A phenylalanine sits on a helix of shikimate kinase from Peptostreptococcaceae, a bulky, greasy ring with charged residues close by. It marks the site for our 65-residue minibinder. The structures and binding effects that follow may be plausible, but all are computed and none is measured.

The target: MEKGKLESYNIVFAGFMGVGKTTVSSHLAKLLNREVIETDTYIVEKASMDIPSIFDKFGENHFRDLESESVAEISKKRGVIISCGGGAVIREKNVLELKESGIIIRLTATPNTVLQRVKDSNERPILNGHMNTEFIASLMEKRDNFYSNAADITISTDGKTVDEVAKECIEKSVSFIESK

The starting binder: MKKFLKELAKELKNLPEETQKEFIEALMSVPPEEREKIIKEYGYFLMIQGLPFEALLDFLKNIKK

Predicted structure:
């Protein structure tokens, strides 16, 4: 019954990198039998090149334009889970479009949790050698207003299993819809 | 590659002269062979997150310590 009220809504995850968006969205997709669309992956496929190459060849504004185009296209879908890249909710237009078809859930985690997840990836060895919780916290603070303004719901991942977070997402989304 | 570095240089020149000097000092404290790689790795990381150019300066100052 609770899941049935969500059927026509997209569920949109926003938040800083390393807060658990991919893991929670993947688990929630299994619970709800829904497709997951990651905005950064969509942009890569749309551009036929990786994101560093987009920045190198065309610059940041071009990437942001591709991101906005991707959000507009994805927001036309219904009943999907959307995992947003960290910058996708900076432009107000993107936020408005995402809210027209869905509910924006901001996931949060402590700076220490984010740092540990970034270090565990080992994708960027130079970053890992120079990152600390104070630096991560300062970056998270610079984005806080954008995520706060975009979110319909905010859910902490701290001290919770992925399943607990996903079930909280469902519960709070149903409550959000009913309060409208 | 060249577009990103040109945008970075343009943003830097719009900052106060003292801040420009701080950026250059911080960058020069990095071994020459690593400078471009550090700027690109951190620049891409920050830009993907939509973080402002000033965050790169803060990172470079943090390395200097």
């Amino acid at each position: 019954m609770e899941k049935g009220k969500l059927e026509s809504y997209n569920i949109v995850f926003a938040g800083f990198m390393g807060v658990g968006k991919t893991t929670v969205s993947s688990h929630l997709a299994k619970l709800l039998n829904r497709e997951v669309i990651e905005t950064d992956t969509y942009i890569v496929e749309k551009a036929s090149m990786d994101i560093p190459s987009i920045f190198d060849k065309f610059g940041e504004n071009h990437f942001r334009d591709l991101e906005s185009e991707s959000v507009a296209e994805i927001s036309k879908k219904r009943g999907v889970i959307i995992s947003c890249g960290g910058g996708a909710v900076i432009r107000e237009k993107n936020v408005l479009e995402l809210k027209e078809s869905g509910i924006i859930i901001r996931l949060t985690a402590t700076p220490n949790t984010v740092l540990q997840r970034v270090k565990d990836s080992n994708e960027r060895p130079i970053l890992n050698g120079h990152m600390n919780t104070e630096f991560i916290a300062s970056l998270m603070e610079k984005r806080d207003n954008f995520y706060s303004n975009a979110a319909d719901i905010t859910i902490s991942t701290d001290g919770k299993t992925v399943d607990e977070v996903a079930k909280e997402c469902i519960e709070k989304s149903v409550s959000f819809i009913e309060s409208k | 590659m060249k577009k990103f570095l040109k945008e970075l240089a343009k943003e830097l020149k719009n900052l106060p002269e003292e801040t420009q000097k701080e950026f250059i000092e911080a960058l020069m404290s990095v071994p020459p062979e690593e400078r471009e790689k550090i700027i690109k790795e951190y620049g891409y990381f920050l830009m993907i997150q939509g973080l402002p150019f000033e965050a790169l300066l803060d990172f470079l100052k943090n390395i200097k310590k």

Each candidate mutates the working design, the best binder so far, and is compared with it. Mutations always refer to binder residues.

Should Y42H/F45L/M47V/L51W be avoided? These positions lie in the binder's third helix and the loop after it, and they have no known contacts because the starting binder cannot be placed confidently on the target. Yes, predicted binding drops. The candidate has no reliable pose either, so the cause is unclear.

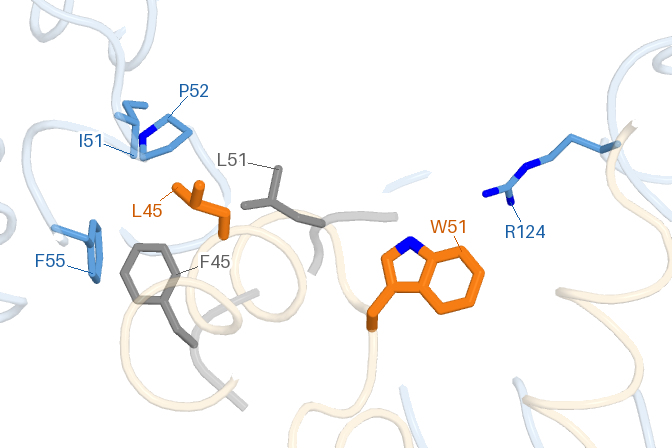
L51W and F45L near target I51, P52, F55 and R124, with the old binder laid onto the new pose (old side chains gray, new ones orange, target residues blue). Each close-up shows one of several predicted models, with close polar atoms joined by dashes; the discussion ignores those that don't recur across predictions.

If F4Y/Y42F/Y44F/D58S were made, would predicted binding suffer? These mutations span the first, third and fourth helices of the still unplaced binder. No, it would hold about steady. Shuffling aromatic hydroxyls and removing an acid leaves the pose unresolved, and we keep the starting sequence.

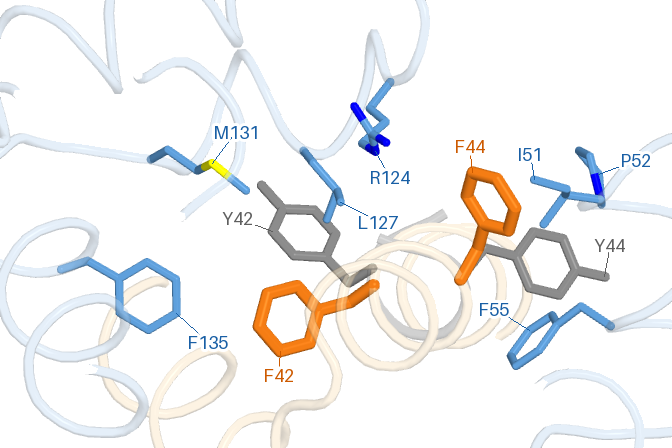
Y44F and Y42F with target residues including P52, F55, L127 and F135.

How does Y42K/L51F/N62A look? It alters the third helix, the following loop and the fourth helix, again with no established contacts to lose. Poor; modelled binding deteriorates. With no trustworthy pose, we cannot single out the new charge, the new ring or the shortened side chain.

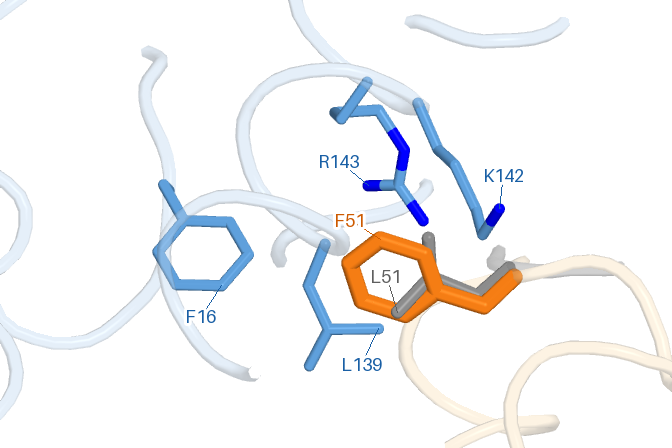
L51F with target F16, L139, K142 and R143.

True or false: E41K/F45Y/Q49M would boost predicted affinity. All three lie along the third helix, their partners still unknown. False; predicted affinity goes down. The set reverses a charge, adds a hydroxyl and replaces an amide, but yields no dependable contacts to explain the decline.

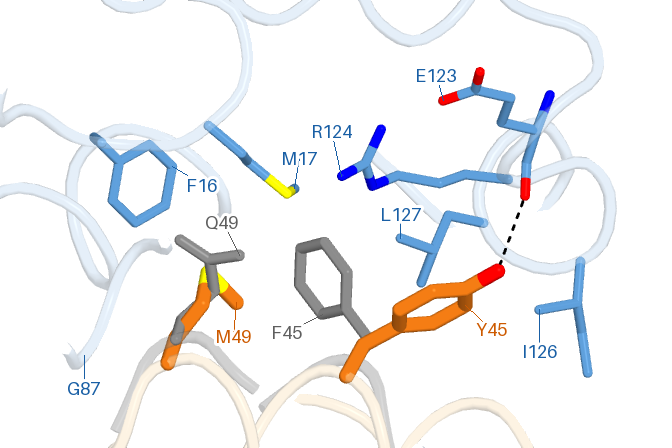
Q49M and F45Y with target residues including M17, G87, R124 and L127.

What consequence does F45G/Q49E/L56M have? It changes two positions in the third helix and one in the fourth, none with a known partner. Binding is predicted to become weaker. Glycine removes a large hydrophobic side chain and tends to loosen helices, but with the pose still uncertain, that explanation is a guess.

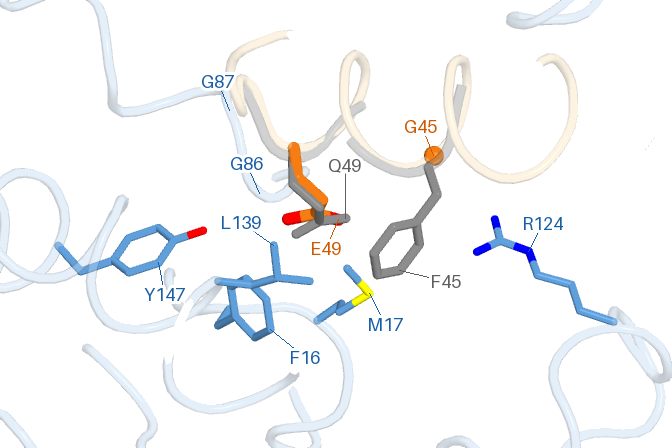
Q49E and F45G with target residues including M17, G87, R124 and L139.

Should Y42F on its own be avoided? It removes just a hydroxyl from a third-helix tyrosine with no established contacts. No, it boosts predicted binding, and this becomes the working design. The binder now has a credible pose, with F42 against target L127 and F135. That nonpolar patch probably prefers a plain ring to a polar group. The same mutation brought no gain in its earlier combination, so its companions there may have masked the benefit.

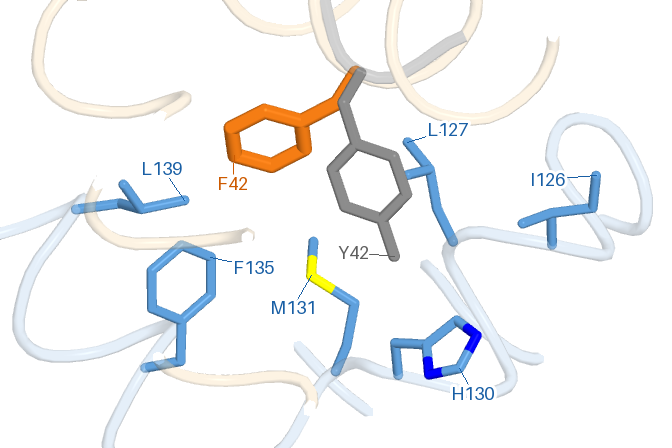
Y42F with target residues including L127, H130 and F135.

If I38F were made, would modelled binding suffer? I38, a helical turn before F42, only grazes target I126. Yes, it would suffer, and the pose becomes uncertain again. Light contact need not mean spare room: the ring may be too bulky for this spot.

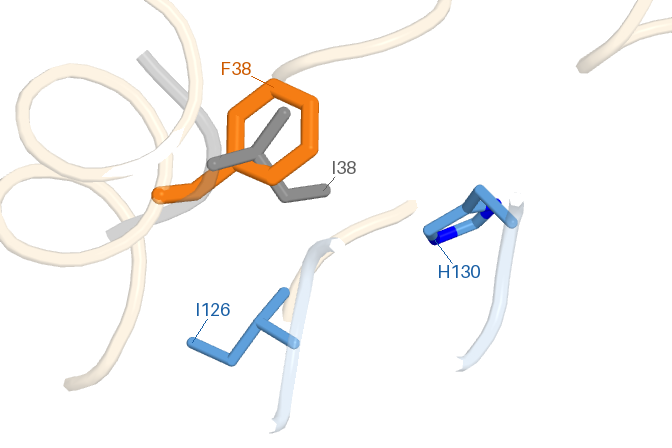
I38F with target I126 and H130.

How does E7D/I48R/N62E look? In the first helix, E7 rests on target G59 and hydrogen-bonds to the backbone of E60. I48 meets target I51 and F55 and makes a backbone hydrogen bond with G87, while N62 lies against target F135. Promising: predicted binding improves, and all three carry forward.

R48 keeps the old contacts and adds a salt bridge to target D40, despite the like charge of target R124 nearby. E62 hydrogen-bonds to target N132, whereas D7 only brushes its former partners. The new polar links plausibly drive the gain, though neither is tested alone.

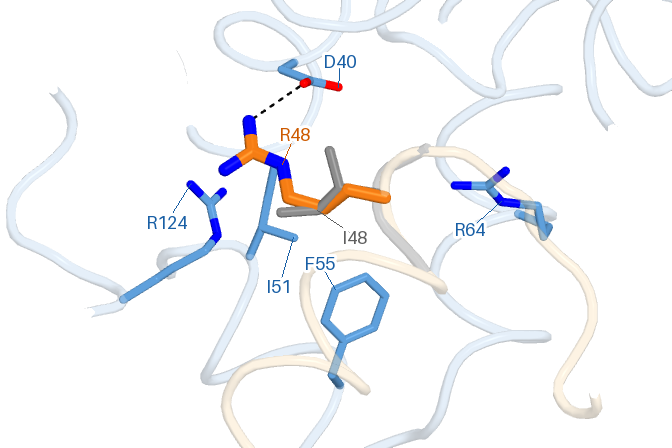
I48R with target D40, I51, F55, R64 and R124.

True or false: K3E/E11K/I63V would boost computed affinity. K3 lies against target K57 and F58, with a backbone hydrogen bond to D56. E11 has no steady partner, and I63, in the fourth helix, touches target H130. True, computed affinity goes up sharply, giving a new working design.

E3 and V63 keep their predecessors' contacts, and K11 forms a salt bridge with target E60. Binder F4 now engages target F55 through packing and a backbone hydrogen bond, and D7 bonds to the backbone of target E60. Binder R48 and Q49 lose their links to target G87 and M17, respectively. Better charge matching may be seating the first helix, though the credit belongs to the set.

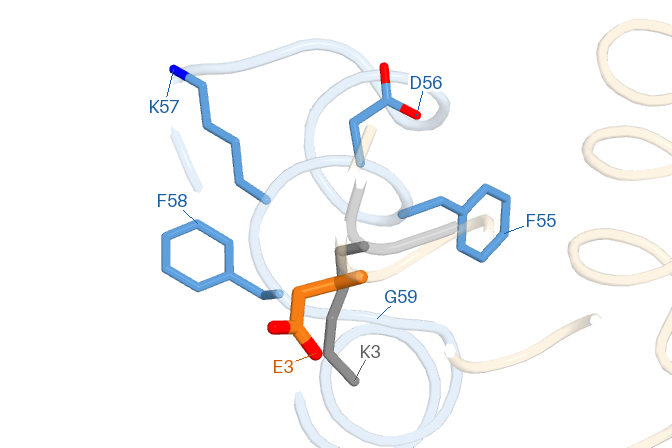
K3E with target F55, D56, K57, F58 and G59.

What consequence does D7A have? The aspartate it replaces hydrogen-bonds to the backbone of target E60. Predicted binding becomes much weaker. A7 makes no steady contact, binder F4 lets go of target F55, and R48 loses a backbone hydrogen bond to target R64. New contacts around binder positions 48 to 50 do not compensate. The carboxylate probably helps hold the first helix in place.

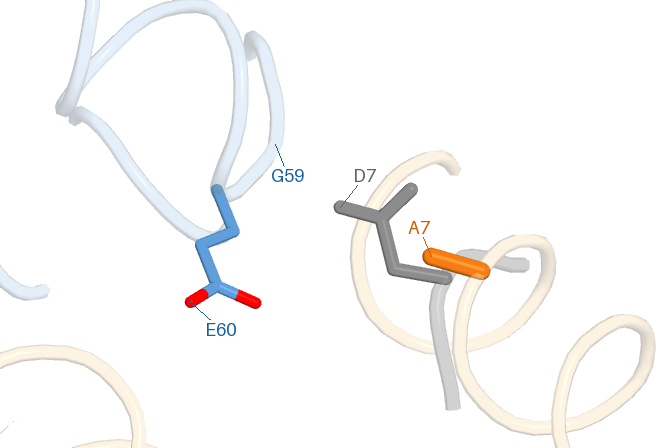
D7A with target G59 and E60.

Should K2D/M47L/L51D/V63S be avoided? K2 skims target D56, and M47 lies on target F55 and E60, its backbone bonded to R64. The loop residue L51 nestles against target L139, K142 and R143, and V63 meets target H130. Yes, predicted binding drops steeply, and no reliable pose remains. Turning two hydrophobic contact residues polar is a likely cause, although the four mutations cannot be separated here.

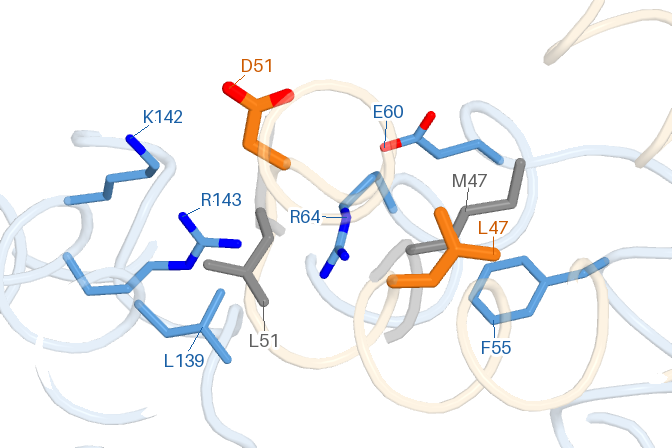
M47L and L51D with target F55, E60, R64, L139, K142 and R143.

If Y44W/F45P/F59L were made, would predicted binding suffer? Y44 covers target P52, F55 and D56, hydrogen-bonding to the aspartate. F45 reaches target M17, R124, L127 and L139, and F59 contacts target I126, L127, H130 and F135. Yes, it would suffer badly, and the binder can no longer be placed with confidence. Three well-connected rings change at once, and proline may also distort the third helix.

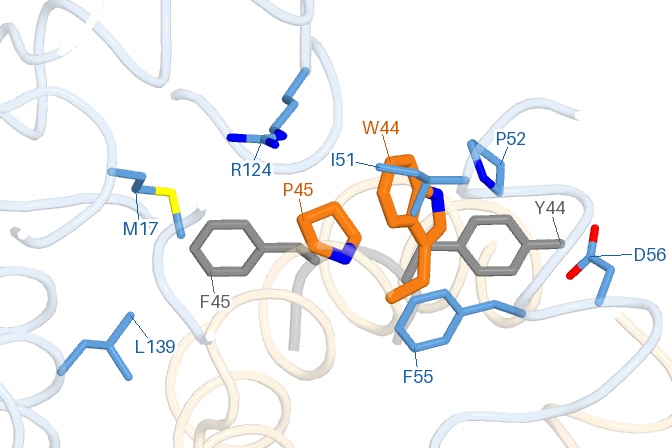
Y44W and F45P with target residues including M17, P52, F55, D56 and L139.

How does E3R/L51T/A55M look? E3 sits along target D56, K57 and F58, L51 against target L139, K142 and R143, and A55, in the fourth helix, against target K142. Very poor; modelled binding deteriorates sharply.

R3 keeps the same contacts but puts a positive charge by target K57. T51 hardly reaches its partners. M55 adds contact with target F135 and L139, yet binder P52 and D58 both lose target K142, which costs a salt bridge. Charge repulsion and disturbed packing around the loop could both contribute.

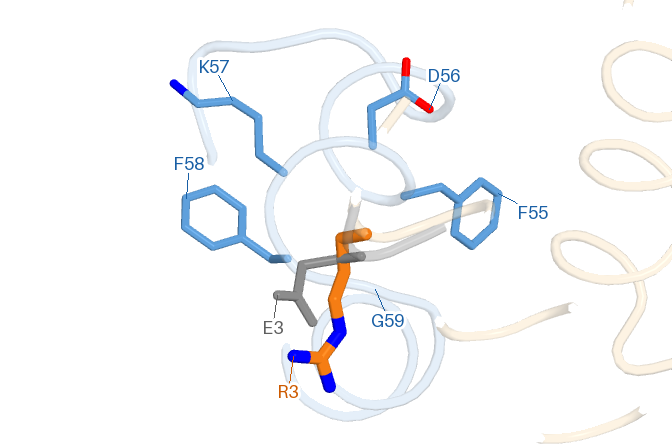
E3R with target F55, D56, K57, F58 and G59.

True or false: L5Y/K37E/L46M/M47L would boost predicted affinity. L5 and L46 have no steady target contacts. K37 touches target I126, and M47 lies on target F55 and E60 with a backbone bond to R64. True, predicted affinity goes up, and all four join the working design. The contacts stay the same, so they do not explain the gain. Leucine is evidently acceptable at position 47, which suggests that the earlier collapse involving M47L came from its companions.

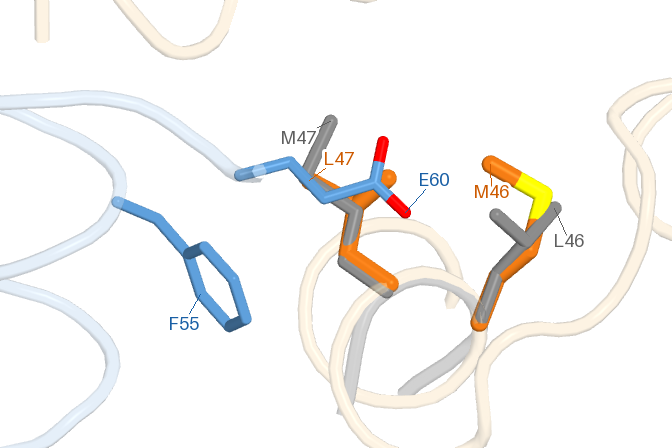
M47L and L46M with target F55 and E60.

What consequence does I38L/Y44I/D58Y/F59M have? I38 rests on target I126, and Y44 on target P52, F55 and D56. D58 touches target F135 and pairs with K142, while F59 spans target I126, L127, H130 and F135. Binding is predicted to become far weaker.

L38 only brushes its partner, I44 keeps just target P52, and M59 just target F135. Y58 picks up target S138 but gives up the salt bridge. Binder M1, F42 and L51 lose contacts too. The interface seems to thin out on several fronts at once.

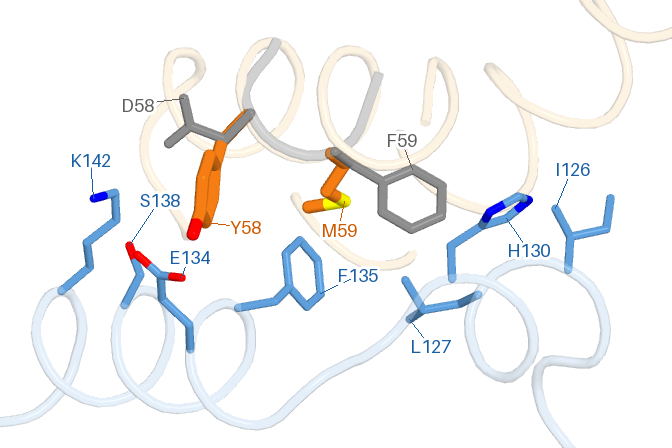
F59M and D58Y with target residues including I126, L127, H130, F135 and K142.

Should E37D be avoided? E37, in the third helix, leans on target I126. Not necessarily; it is predicted to be roughly neutral. The shorter D37 scarcely reaches the isoleucine, suggesting that this contact matters little. The working design keeps E37.

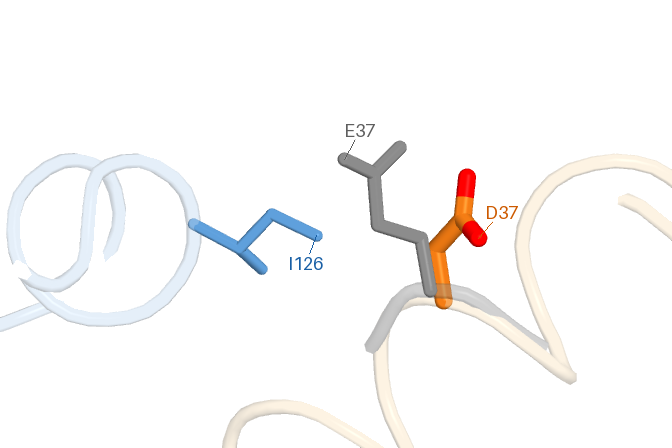
E37D with target I126.

The best design overall therefore combines Y42F, E7D/I48R/N62E, K3E/E11K/I63V and L5Y/K37E/L46M/M47L. It has a confidently modelled interface and is predicted to bind far better than the start.

Its sequence: MKEFYKDLAKKLKNLPEETQKEFIEALMSVPPEEREEIIKEFGYFMLRQGLPFEALLDFLKEVKK

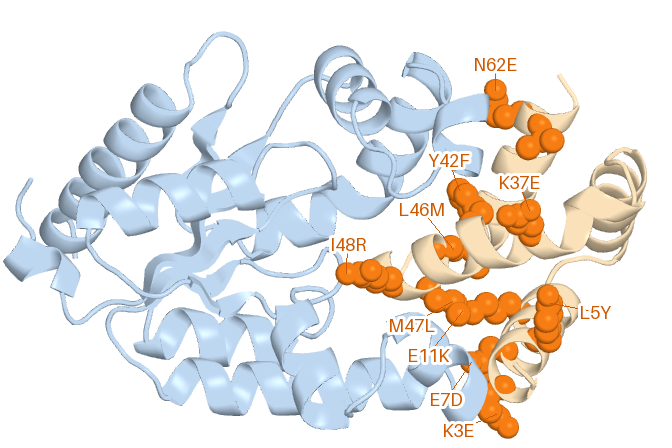
The final complex, with the target pale blue, the binder pale orange and side chains that differ from the start shown as orange spheres.

For this target, the predictions favor hydrophobic cover over two regions. Binder F4, Y44 and L47 gather around target F55, while F42, F45 and F59 share the surface formed by target I126, L127, F135 and L139, with L51 alongside. Around them, the predictions favor matched polar partners: binder D7 for the backbone of target E60, K11 for its carboxylate, E3 near target K57, R48 for target D40, D58 for target K142 and E62 for target N132.

Single mutations give the clearest guidance: choose phenylalanine over tyrosine at binder position 42, keep the aspartate at 7, and avoid phenylalanine at 38. Combined mutations, with less certainty, argue against polar residues at 51 and against replacing the aromatic rings at 44, 45 and 59.